The target was the phage gp6-like head-tail connector protein from Bacilli.

Target sequence: MAEFITASELADELHIDQTPEELATLGALIKDASAIVRGSISPDLTEADALVKAPEQFNRLVGSVATSLYYDRALTNGFSHGQMIILQQITGIVKGGA

Starting nanobody, numbered sequentially along the chain: QVQLVESGGGLVQAGGSLRLSCAASGYTDSIWAMGWFRQAPGKEREGVAAMFLRVGPALYADSVKGRFTISRDKGKNTVYLQMDSLKPEDTATYYCAAIDLSKGPGPYVHWGQGTQVTVSS

The predicted pose of the binder on its target:
């Protein structure tokens, strides 16, 4: 089973100091990103199911969306082209239509 | 064609409240998210709040978190922005916007005409 992205891993990737406040913020943003991604596919899709069905794509998209939320809390710029492509790939895998 | 129409703007004293509404009409089946943006004279337009029409968290700019609440009517494509504890700094034209997956990847592509909010001291 693939490991889910952590606040510490994301902080390292973004070169963010790992203070307790920043780690708590990134953890909350990762949870928000997971809910956004899963809810965009199906209201019933759990993190566990997403990690079983599309582990690499799900981790990558969650990390990317959490990064967007860190720098743009209201998502002023929407989602990038790459984020939407990965979302469509996961949707196809999860729904069996890919 | 998707159309967004804002309402509920006006003049209010600092500390007061307003509720903005955004009604979406047309072919809205592919609308994924709706959000509120604002632009004050001489400033760049900024995102204020957003929500997802299926499932997902409400999102807020740091400057309004705790004071503004985004919501919607279930089964209707109407989104609201409840604005409490208003400050003069909240004075701006407020726009409703939507992300439409059928229009390809990327940003908010449907925009309303805007409604003015003025907060006086």
């Amino acid at each position: 089973m693939a490991e889910f992205i952590t606040a510490s891993e994301l902080a390292d990737e973004l070169h963010i100091d790992q203070t307790p406040e920043e780690l708590a913020t990134l953890g909350a943003l990762i949870k928000d990103a997971s809910a956004i991604v899963r809810g965009s596919i199906s209201p019933d899709l759990t993190e566990a199911d997403a990690l079983v069905k599309a582990p690499e794509q799900f981790n990558r998209l969650v990390g990317s969306v959490a990064t967007s939320l860190y720098y743009d809390r209201a998502l002023t710029n929407g989602f990038s082209h790459g984020q939407m492509i990965i979302l469509q790939q996961i949707t196809g895998i999860v729904k069996g239509g890919a | 064609q998707v159309q967004l129409v804002e309402s509920g703007g006006g003049l209010v004293q600092a500390g007061g409240s307003l509720r903005l509404s955004c009604a979406a009409s047309g072919y809205t089946d592919s609308i994924w998210a709706m959000g509120w943006f604002r632009q004050a004279p001489g400033k760049e337009r900024e995102g204020v709040a957003a929500m997802f029409l299926r499932v997902g968290p409400a999102l807020y700019a740091d400057s309004v978190k705790g004071r503004f609440t985004i919501s919607r009517d279930k089964g209707k494509n109407t989104v609201y922005l409840q604005m409490d504890s208003l400050k003069p700094e909240d004075t701006a034209t407020y726009y409703c916007a939507a992300i439409d997956l059928s229009k390809g990847p990327g940003p908010y592509v449907h925009w309303g005409q805007g409604t003015q909010v003025t907060v006086s001291s």

Every structure and binding effect described here was predicted by computation, not measured.

The first design made the replacement Phe52Tyr in the binder's CDR2, where phenylalanine packed against Ile36 on a target helix. It was a poorer predicted binder than the starting nanobody, which remained the current lead. Tyrosine reached the target's Leu75 as well as Ile36, but two hydrogen bonds disappeared, from binder Trp32 to target Ser40 and from the backbone of binder Gly47 to target Thr76. Accommodating a hydroxyl on this nonpolar patch may have shifted the binder.

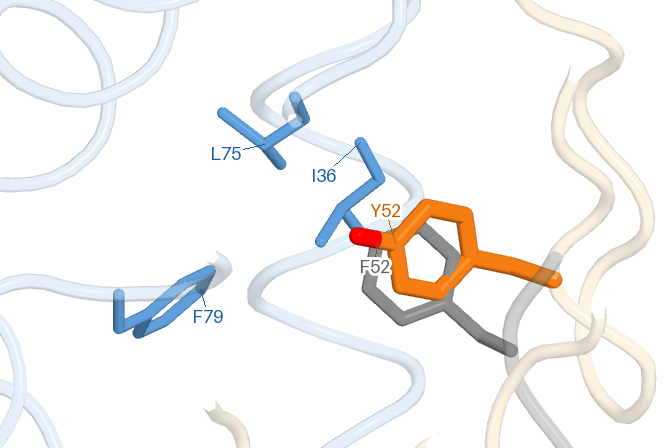
Phe52Tyr beside target Ile36, Leu75 and Phe79, with the old side chain gray, the new one orange and target residues blue. These views use one predicted model apiece and draw its polar contacts as dashes; the text follows the consensus of the predictions, so the two can differ.

Pro57Leu changed a CDR2 proline that rested on the target's helical residues Asp32 and Ile36. The replacement was expected to hurt binding. The variant could not be placed reliably on the target, so its contacts were unknown. Leucine is also nonpolar, which suggested that proline's compact shape or its restraint of the backbone mattered.

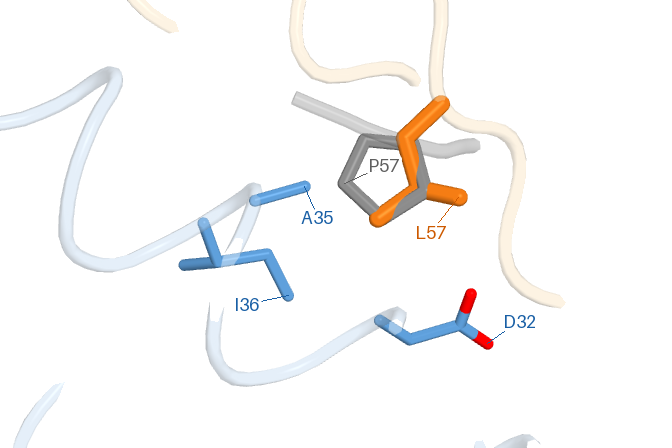
Pro57Leu with target Asp32, Ala35 and Ile36.

Further along CDR2, Leu59Tyr replaced a leucine that met a hydrophobic cluster formed by the target's Ile36, Leu69 and Leu75. Predicted affinity was far lower, and the model found no convincing arrangement of the complex. A broad ring with a polar tip probably fitted poorly among these aliphatic side chains.

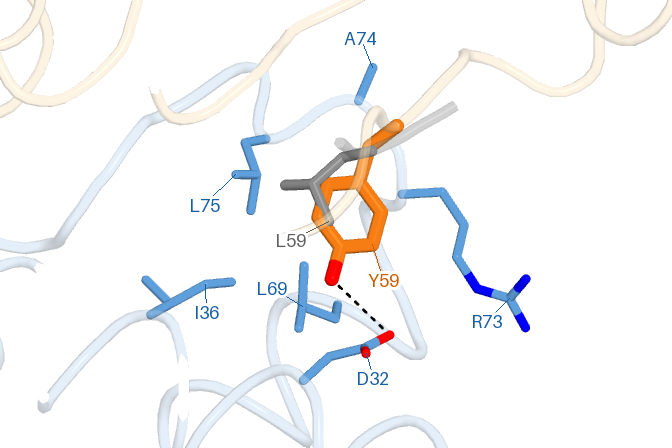
Leu59Tyr with target Ile36, Leu69, Leu75 and neighboring residues.

Pro57Glu put a negative charge in place of the binder proline lying against target Asp32 and Ile36. This was predicted to be highly damaging, and the binding geometry became uncertain. Repulsion from Asp32 could have added to the cost of losing the proline ring.

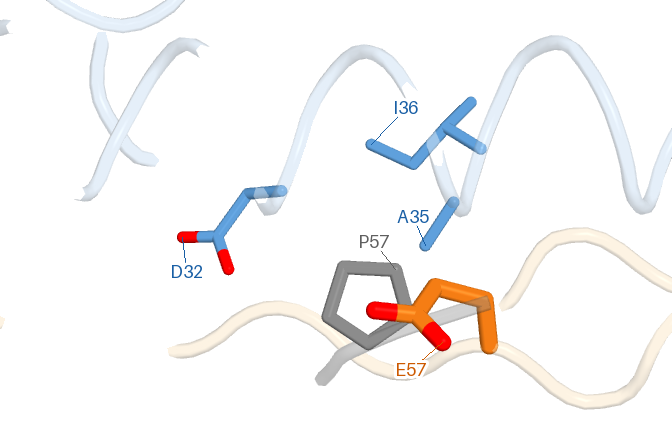
Pro57Glu beside target Asp32, Ala35 and Ile36.

Pro57Lys brought the opposite charge to the same contact with target Asp32 and Ile36. It was predicted to weaken binding greatly. Lysine could in principle pair with Asp32, but no dependable pose emerged to support that. With both charges faring badly, shape and rigidity seemed more important here than charge complementarity.

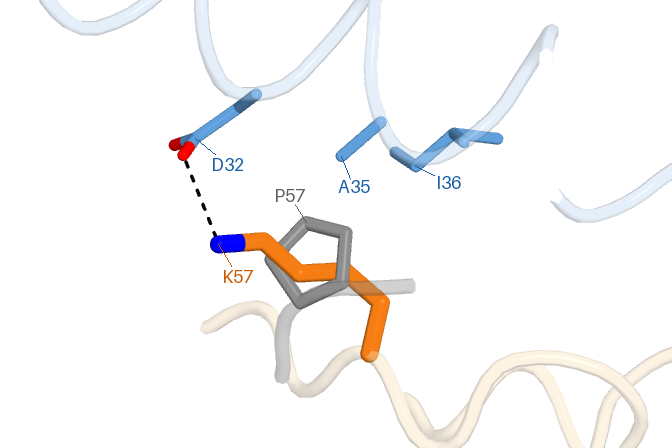
Pro57Lys near target Asp32, Ala35 and Ile36.

In the next design, Leu59Asp substituted a short acidic side chain for the leucine touching target Ile36, Leu69 and Leu75. The result was a much poorer predicted binder with no well-defined position on the target. Aspartate offers little nonpolar surface, and stripping water from its carboxylate against this cluster would likely be costly.

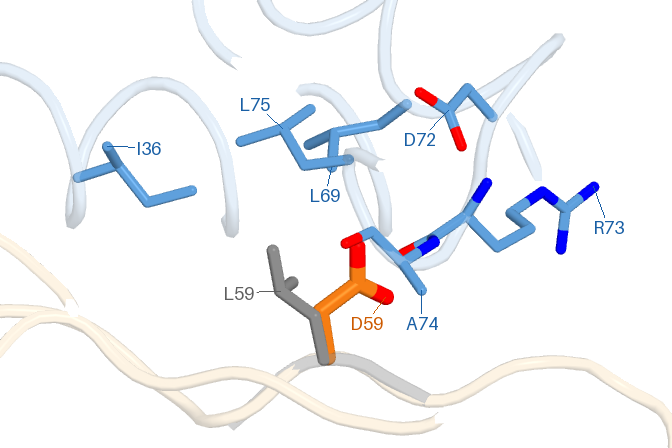
Leu59Asp laid onto the earlier design's pose, with target Ile36, Leu69, Arg73 and Leu75 among the residues drawn.

Phe52Asp exchanged the binder's aromatic contact with target Ile36 for a carboxylate. Predicted affinity fell sharply, and the complex could not be modelled with confidence. The likely reason was that a small, charged residue could not cover the isoleucine as the ring had.

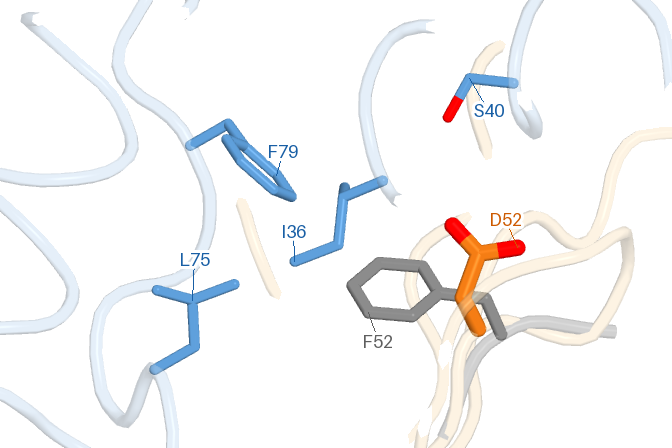
Phe52Asp superimposed on the earlier design's pose, with target Ile36, Ser40, Leu75 and Phe79.

Leu59Arg introduced a long, basic side chain where leucine sat against target Ile36, Leu69 and Leu75. It was expected to hurt binding badly, and its placement was unresolved. The guanidinium group was probably ill suited to the hydrophobic cluster, and the target's nearby Arg73 may have repelled it.

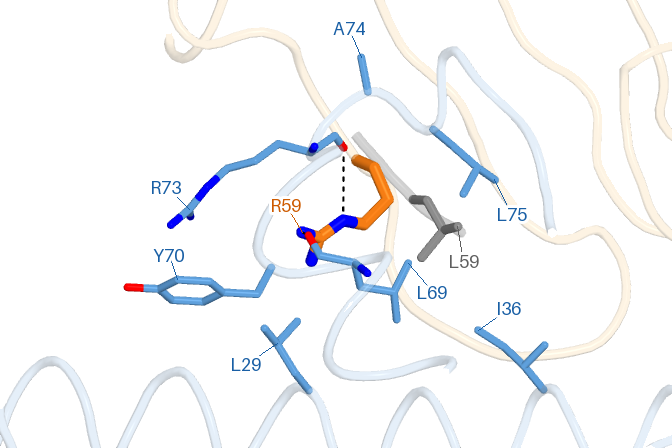
Leu59Arg with target Ile36, Leu69, Arg73, Leu75 and their surroundings.

With Pro57Tyr, an aromatic residue took the place of the binder proline that contacted target Asp32 and Ile36. The replacement was predicted to be severely damaging and gave no trustworthy pose. Like leucine, glutamate and lysine, tyrosine is larger than proline and frees the backbone, so either crowding against the helix or a looser CDR2 could explain all these losses.

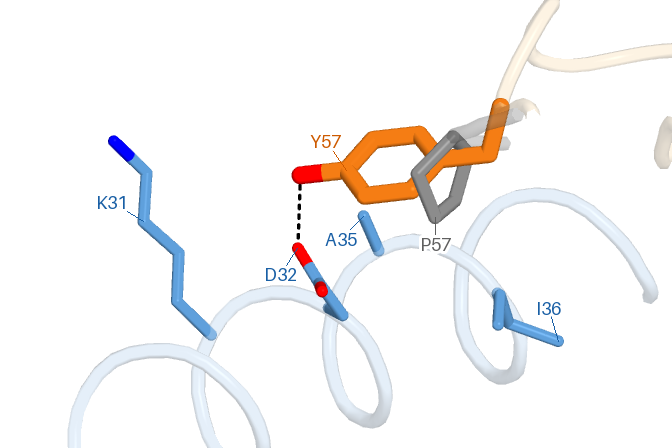
Pro57Tyr with target Lys31, Asp32, Ala35 and Ile36.

Phe52Lys placed a flexible, positively charged chain where the binder's ring packed on target Ile36. This design was a far poorer predicted binder, and how it would sit on the target was unclear. Together with the aspartate result, it suggested that the site needed a nonpolar surface and disfavored either charge.

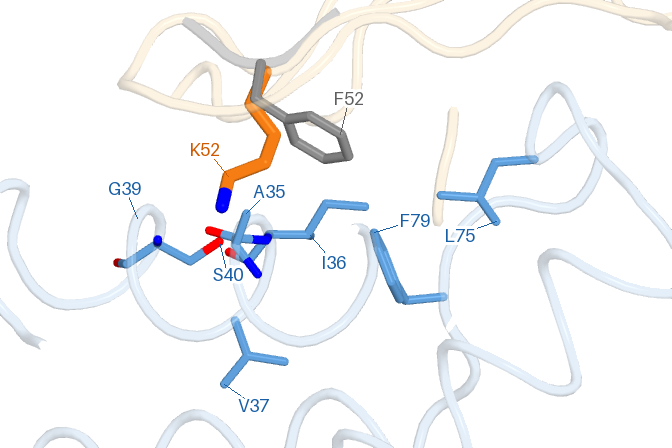
Phe52Lys laid onto the earlier design's pose, with target Ile36, Ser40, Leu75 and Phe79 among the residues shown.

In CDR3, Pro107Lys replaced a proline that only grazed Asn77 and Phe79 in a target loop. It was predicted to strengthen binding greatly, and the design became the current lead. Lysine formed hydrogen bonds to the backbone of both target residues. Its long side chain ends in a hydrogen-bond donor, which proline lacks altogether, and this probably let it engage the loop's carbonyl groups next to the existing backbone bond between binder Gly106 and target Phe79.

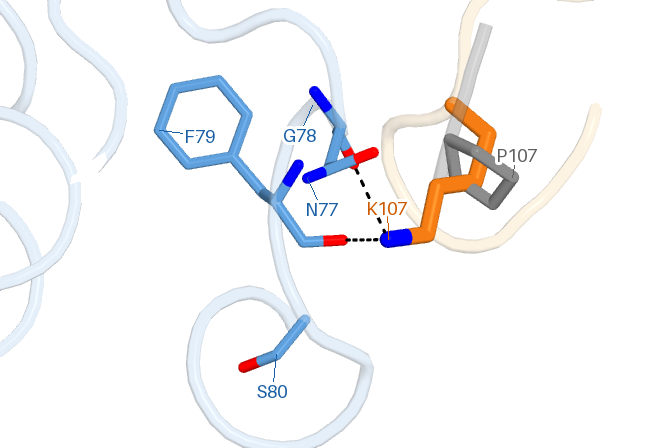
Pro107Lys with target Asn77, Gly78, Phe79 and Ser80.

With Lys107 carried forward, Leu59Lys changed the CDR2 leucine that contacted target Ile36, Leu69 and Leu75. Predicted affinity was much lower than that of the current lead, and no reliable binding mode was found. Lysine had suited a polar stretch of backbone at position 107, but here its charge would presumably have faced hydrocarbon side chains.

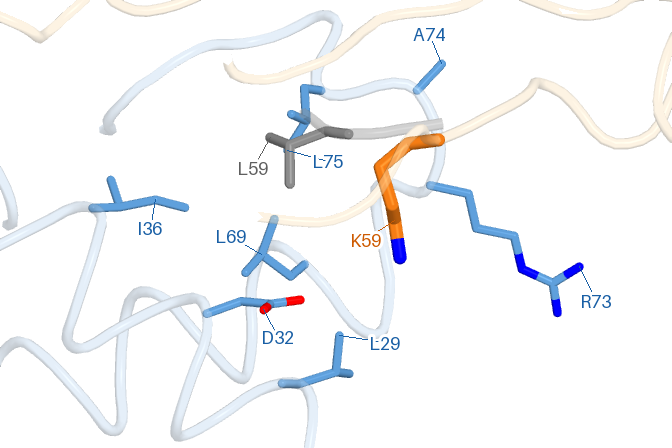
Leu59Lys with target Ile36, Leu69, Leu75 and nearby residues.

Trp32Ile altered the binder's CDR1. In the current lead, the tryptophan hydrogen-bonded to target Ser40 and packed against Ser40, Phe79, Met84 and Leu87. The replacement was predicted to be advantageous, and this design, carrying Ile32 and Lys107, became the current lead. Isoleucine kept only the Phe79 contact. Elsewhere, binder Phe52 gained packing on target Leu75 and binder Leu101 on target Met84, while the salt bridge from binder Asp62 to target Arg73 was lost. The smaller residue may have let the neighboring loops settle closer, although the contacts alone did not clearly explain the gain.

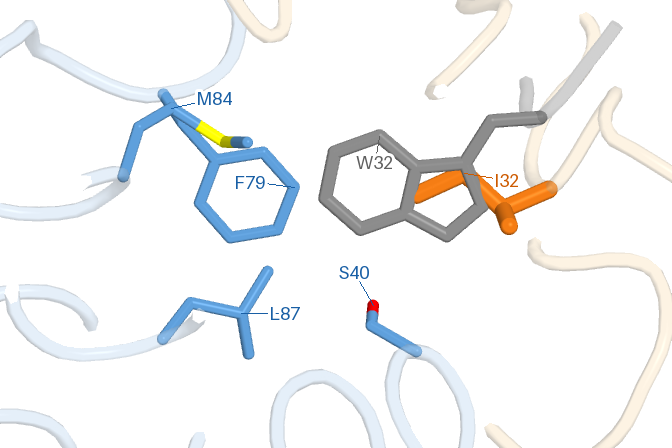
Trp32Ile with target Ser40, Phe79, Met84 and Leu87.

Leu59Met was made in this new background, where the binder's leucine lay against target Leu69, Ala74 and Leu75. It was predicted to weaken binding substantially. Methionine touched the same target residues, so the contacts did not account for the drop. Its unbranched, more flexible chain may have filled the space less snugly.

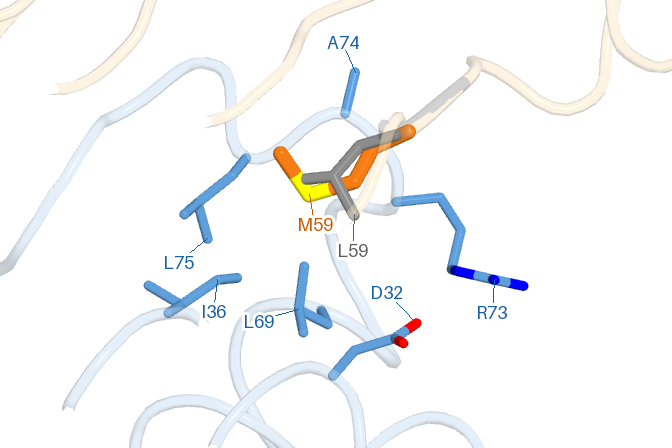
Leu59Met with target Leu69, Ala74, Leu75 and adjacent residues.

Leu59Ile swapped the same leucine, with its contacts to target Leu69, Ala74 and Leu75, for its isomer. The design was a poorer predicted binder, though the loss was smaller than with methionine. Isoleucine preserved those contacts, and the salt bridge between binder Asp62 and target Arg73 returned. Moving the branch point closer to the backbone probably spoiled a precise fit, at a cost that the salt bridge did not offset.

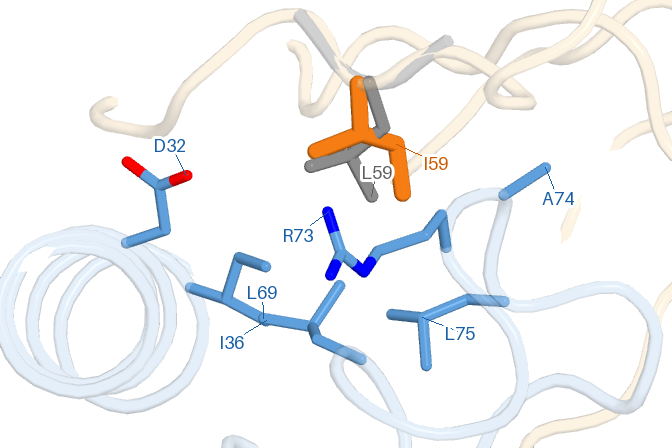
Leu59Ile with target Leu69, Arg73, Ala74, Leu75 and their neighbors.

Lys107Pro restored the original CDR3 residue in place of the lysine that hydrogen-bonded to the backbone of target Asn77 and Phe79. The reversion was predicted to be strongly damaging. Proline made only glancing contact with target Asn77, Gly78 and Phe79, and binder Pro105 regained packing on target His81 and Met84. That packing apparently could not make up for the missing hydrogen bonds, so lysine's predicted benefit held with Ile32 as it had with Trp32.

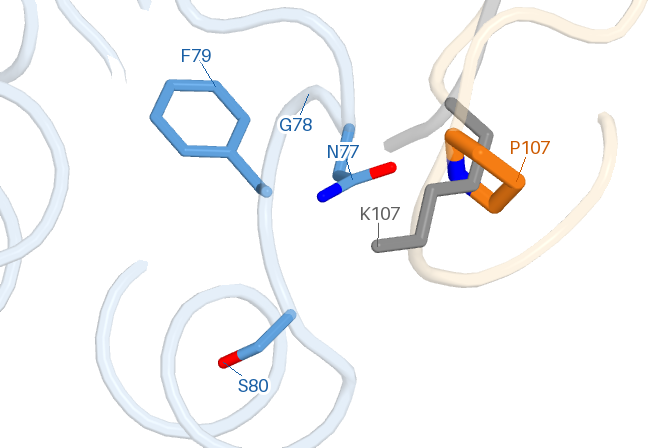
Lys107Pro beside target Asn77, Gly78, Phe79 and Ser80.

Ala50Met enlarged a binder CDR2 residue that lay just within reach of target Ala74. Predicted affinity was lower than that of the current lead. Methionine still hardly met Ala74, although binder Tyr108 gained a hydrogen bond to the backbone of target Leu75. The contacts left the loss unexplained; the extra bulk may have disturbed the binder's own packing.

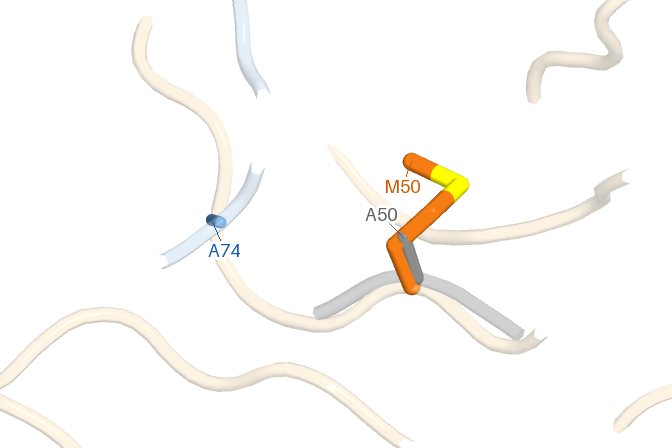
Ala50Met with target Ala74.

Lys107Arg exchanged one basic residue for another at the CDR3 position that bonded to the backbone of target Asn77 and Phe79. It was predicted to be tolerated, with binding about unchanged, and the current lead kept its lysine. Arginine retained the hydrogen bond to Asn77 but not the one to Phe79, and binder Phe52 lost its packing on target Phe79. A long, positively charged donor able to reach this loop seemed to matter more than the exact bonding pattern.

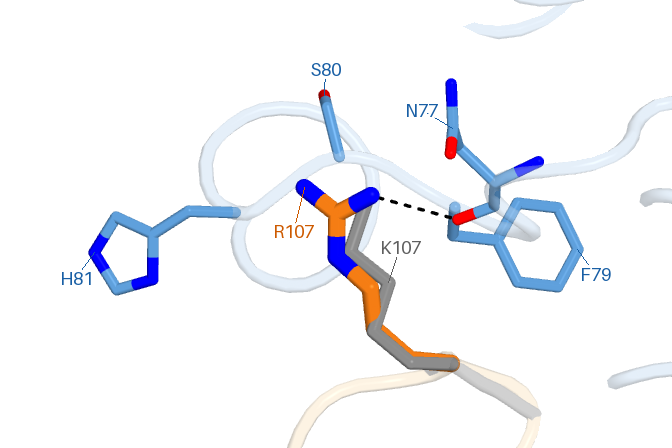
Lys107Arg with target Asn77, Phe79, Ser80 and His81.

Phe52Glu replaced the CDR2 ring, which in the current lead packed against target Ile36, Leu75 and Phe79. It was expected to hurt binding greatly. Glutamate touched target Ile36 and Gly39 but no longer Leu75 or Phe79, and binder Val55 lost its contact with target Pro43. Phenylalanine had apparently bridged the target's helix and loop with a nonpolar surface that a charged side chain could not supply.

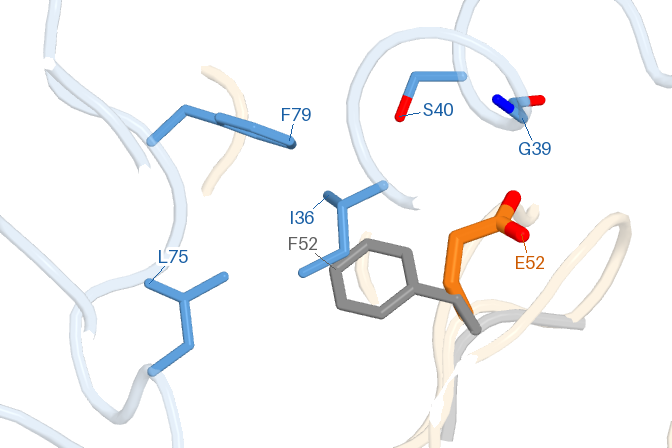
Phe52Glu with target Ile36, Gly39, Ser40, Leu75 and Phe79.

The best design overall combined Trp32Ile and Pro107Lys. It was a far better predicted binder than the starting nanobody, and its interface was modelled with confidence.

Final sequence: QVQLVESGGGLVQAGGSLRLSCAASGYTDSIIAMGWFRQAPGKEREGVAAMFLRVGPALYADSVKGRFTISRDKGKNTVYLQMDSLKPEDTATYYCAAIDLSKGPGKYVHWGQGTQVTVSS

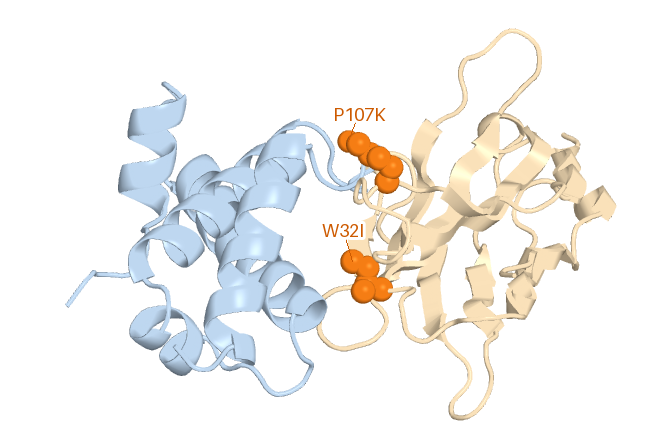
The whole final complex, with the target pale blue, the binder pale orange and the side chains that differ from the start as orange spheres.

For this target, the predictions favored close nonpolar packing from CDR2 together with hydrogen bonds from CDR3. Binder position 52 did best with phenylalanine against target Ile36, Leu75 and Phe79, position 57 with proline against Asp32 and Ile36, and position 59 with leucine against Leu69, Ala74 and Leu75. Position 107 favored lysine or arginine reaching the target backbone around Asn77, beside the bond from binder Gly106 to target Phe79. At position 32, isoleucine on target Phe79 was preferred to the bulkier tryptophan. Binder Phe37 on target Thr76, Arg54 and Val55 on Pro43, and Leu101 on Met84 completed the interface, but those binder positions were never varied.

The predictions argued most strongly against charged residues at binder positions 52, 57 and 59, tyrosine at 57 or 59, methionine at 59 and proline at 107. Tyrosine at 52, leucine at 57, isoleucine at 59 and methionine at 50 carried smaller but clear penalties. The salt bridge to target Arg73 and tryptophan's hydrogen bond to target Ser40 appeared dispensable.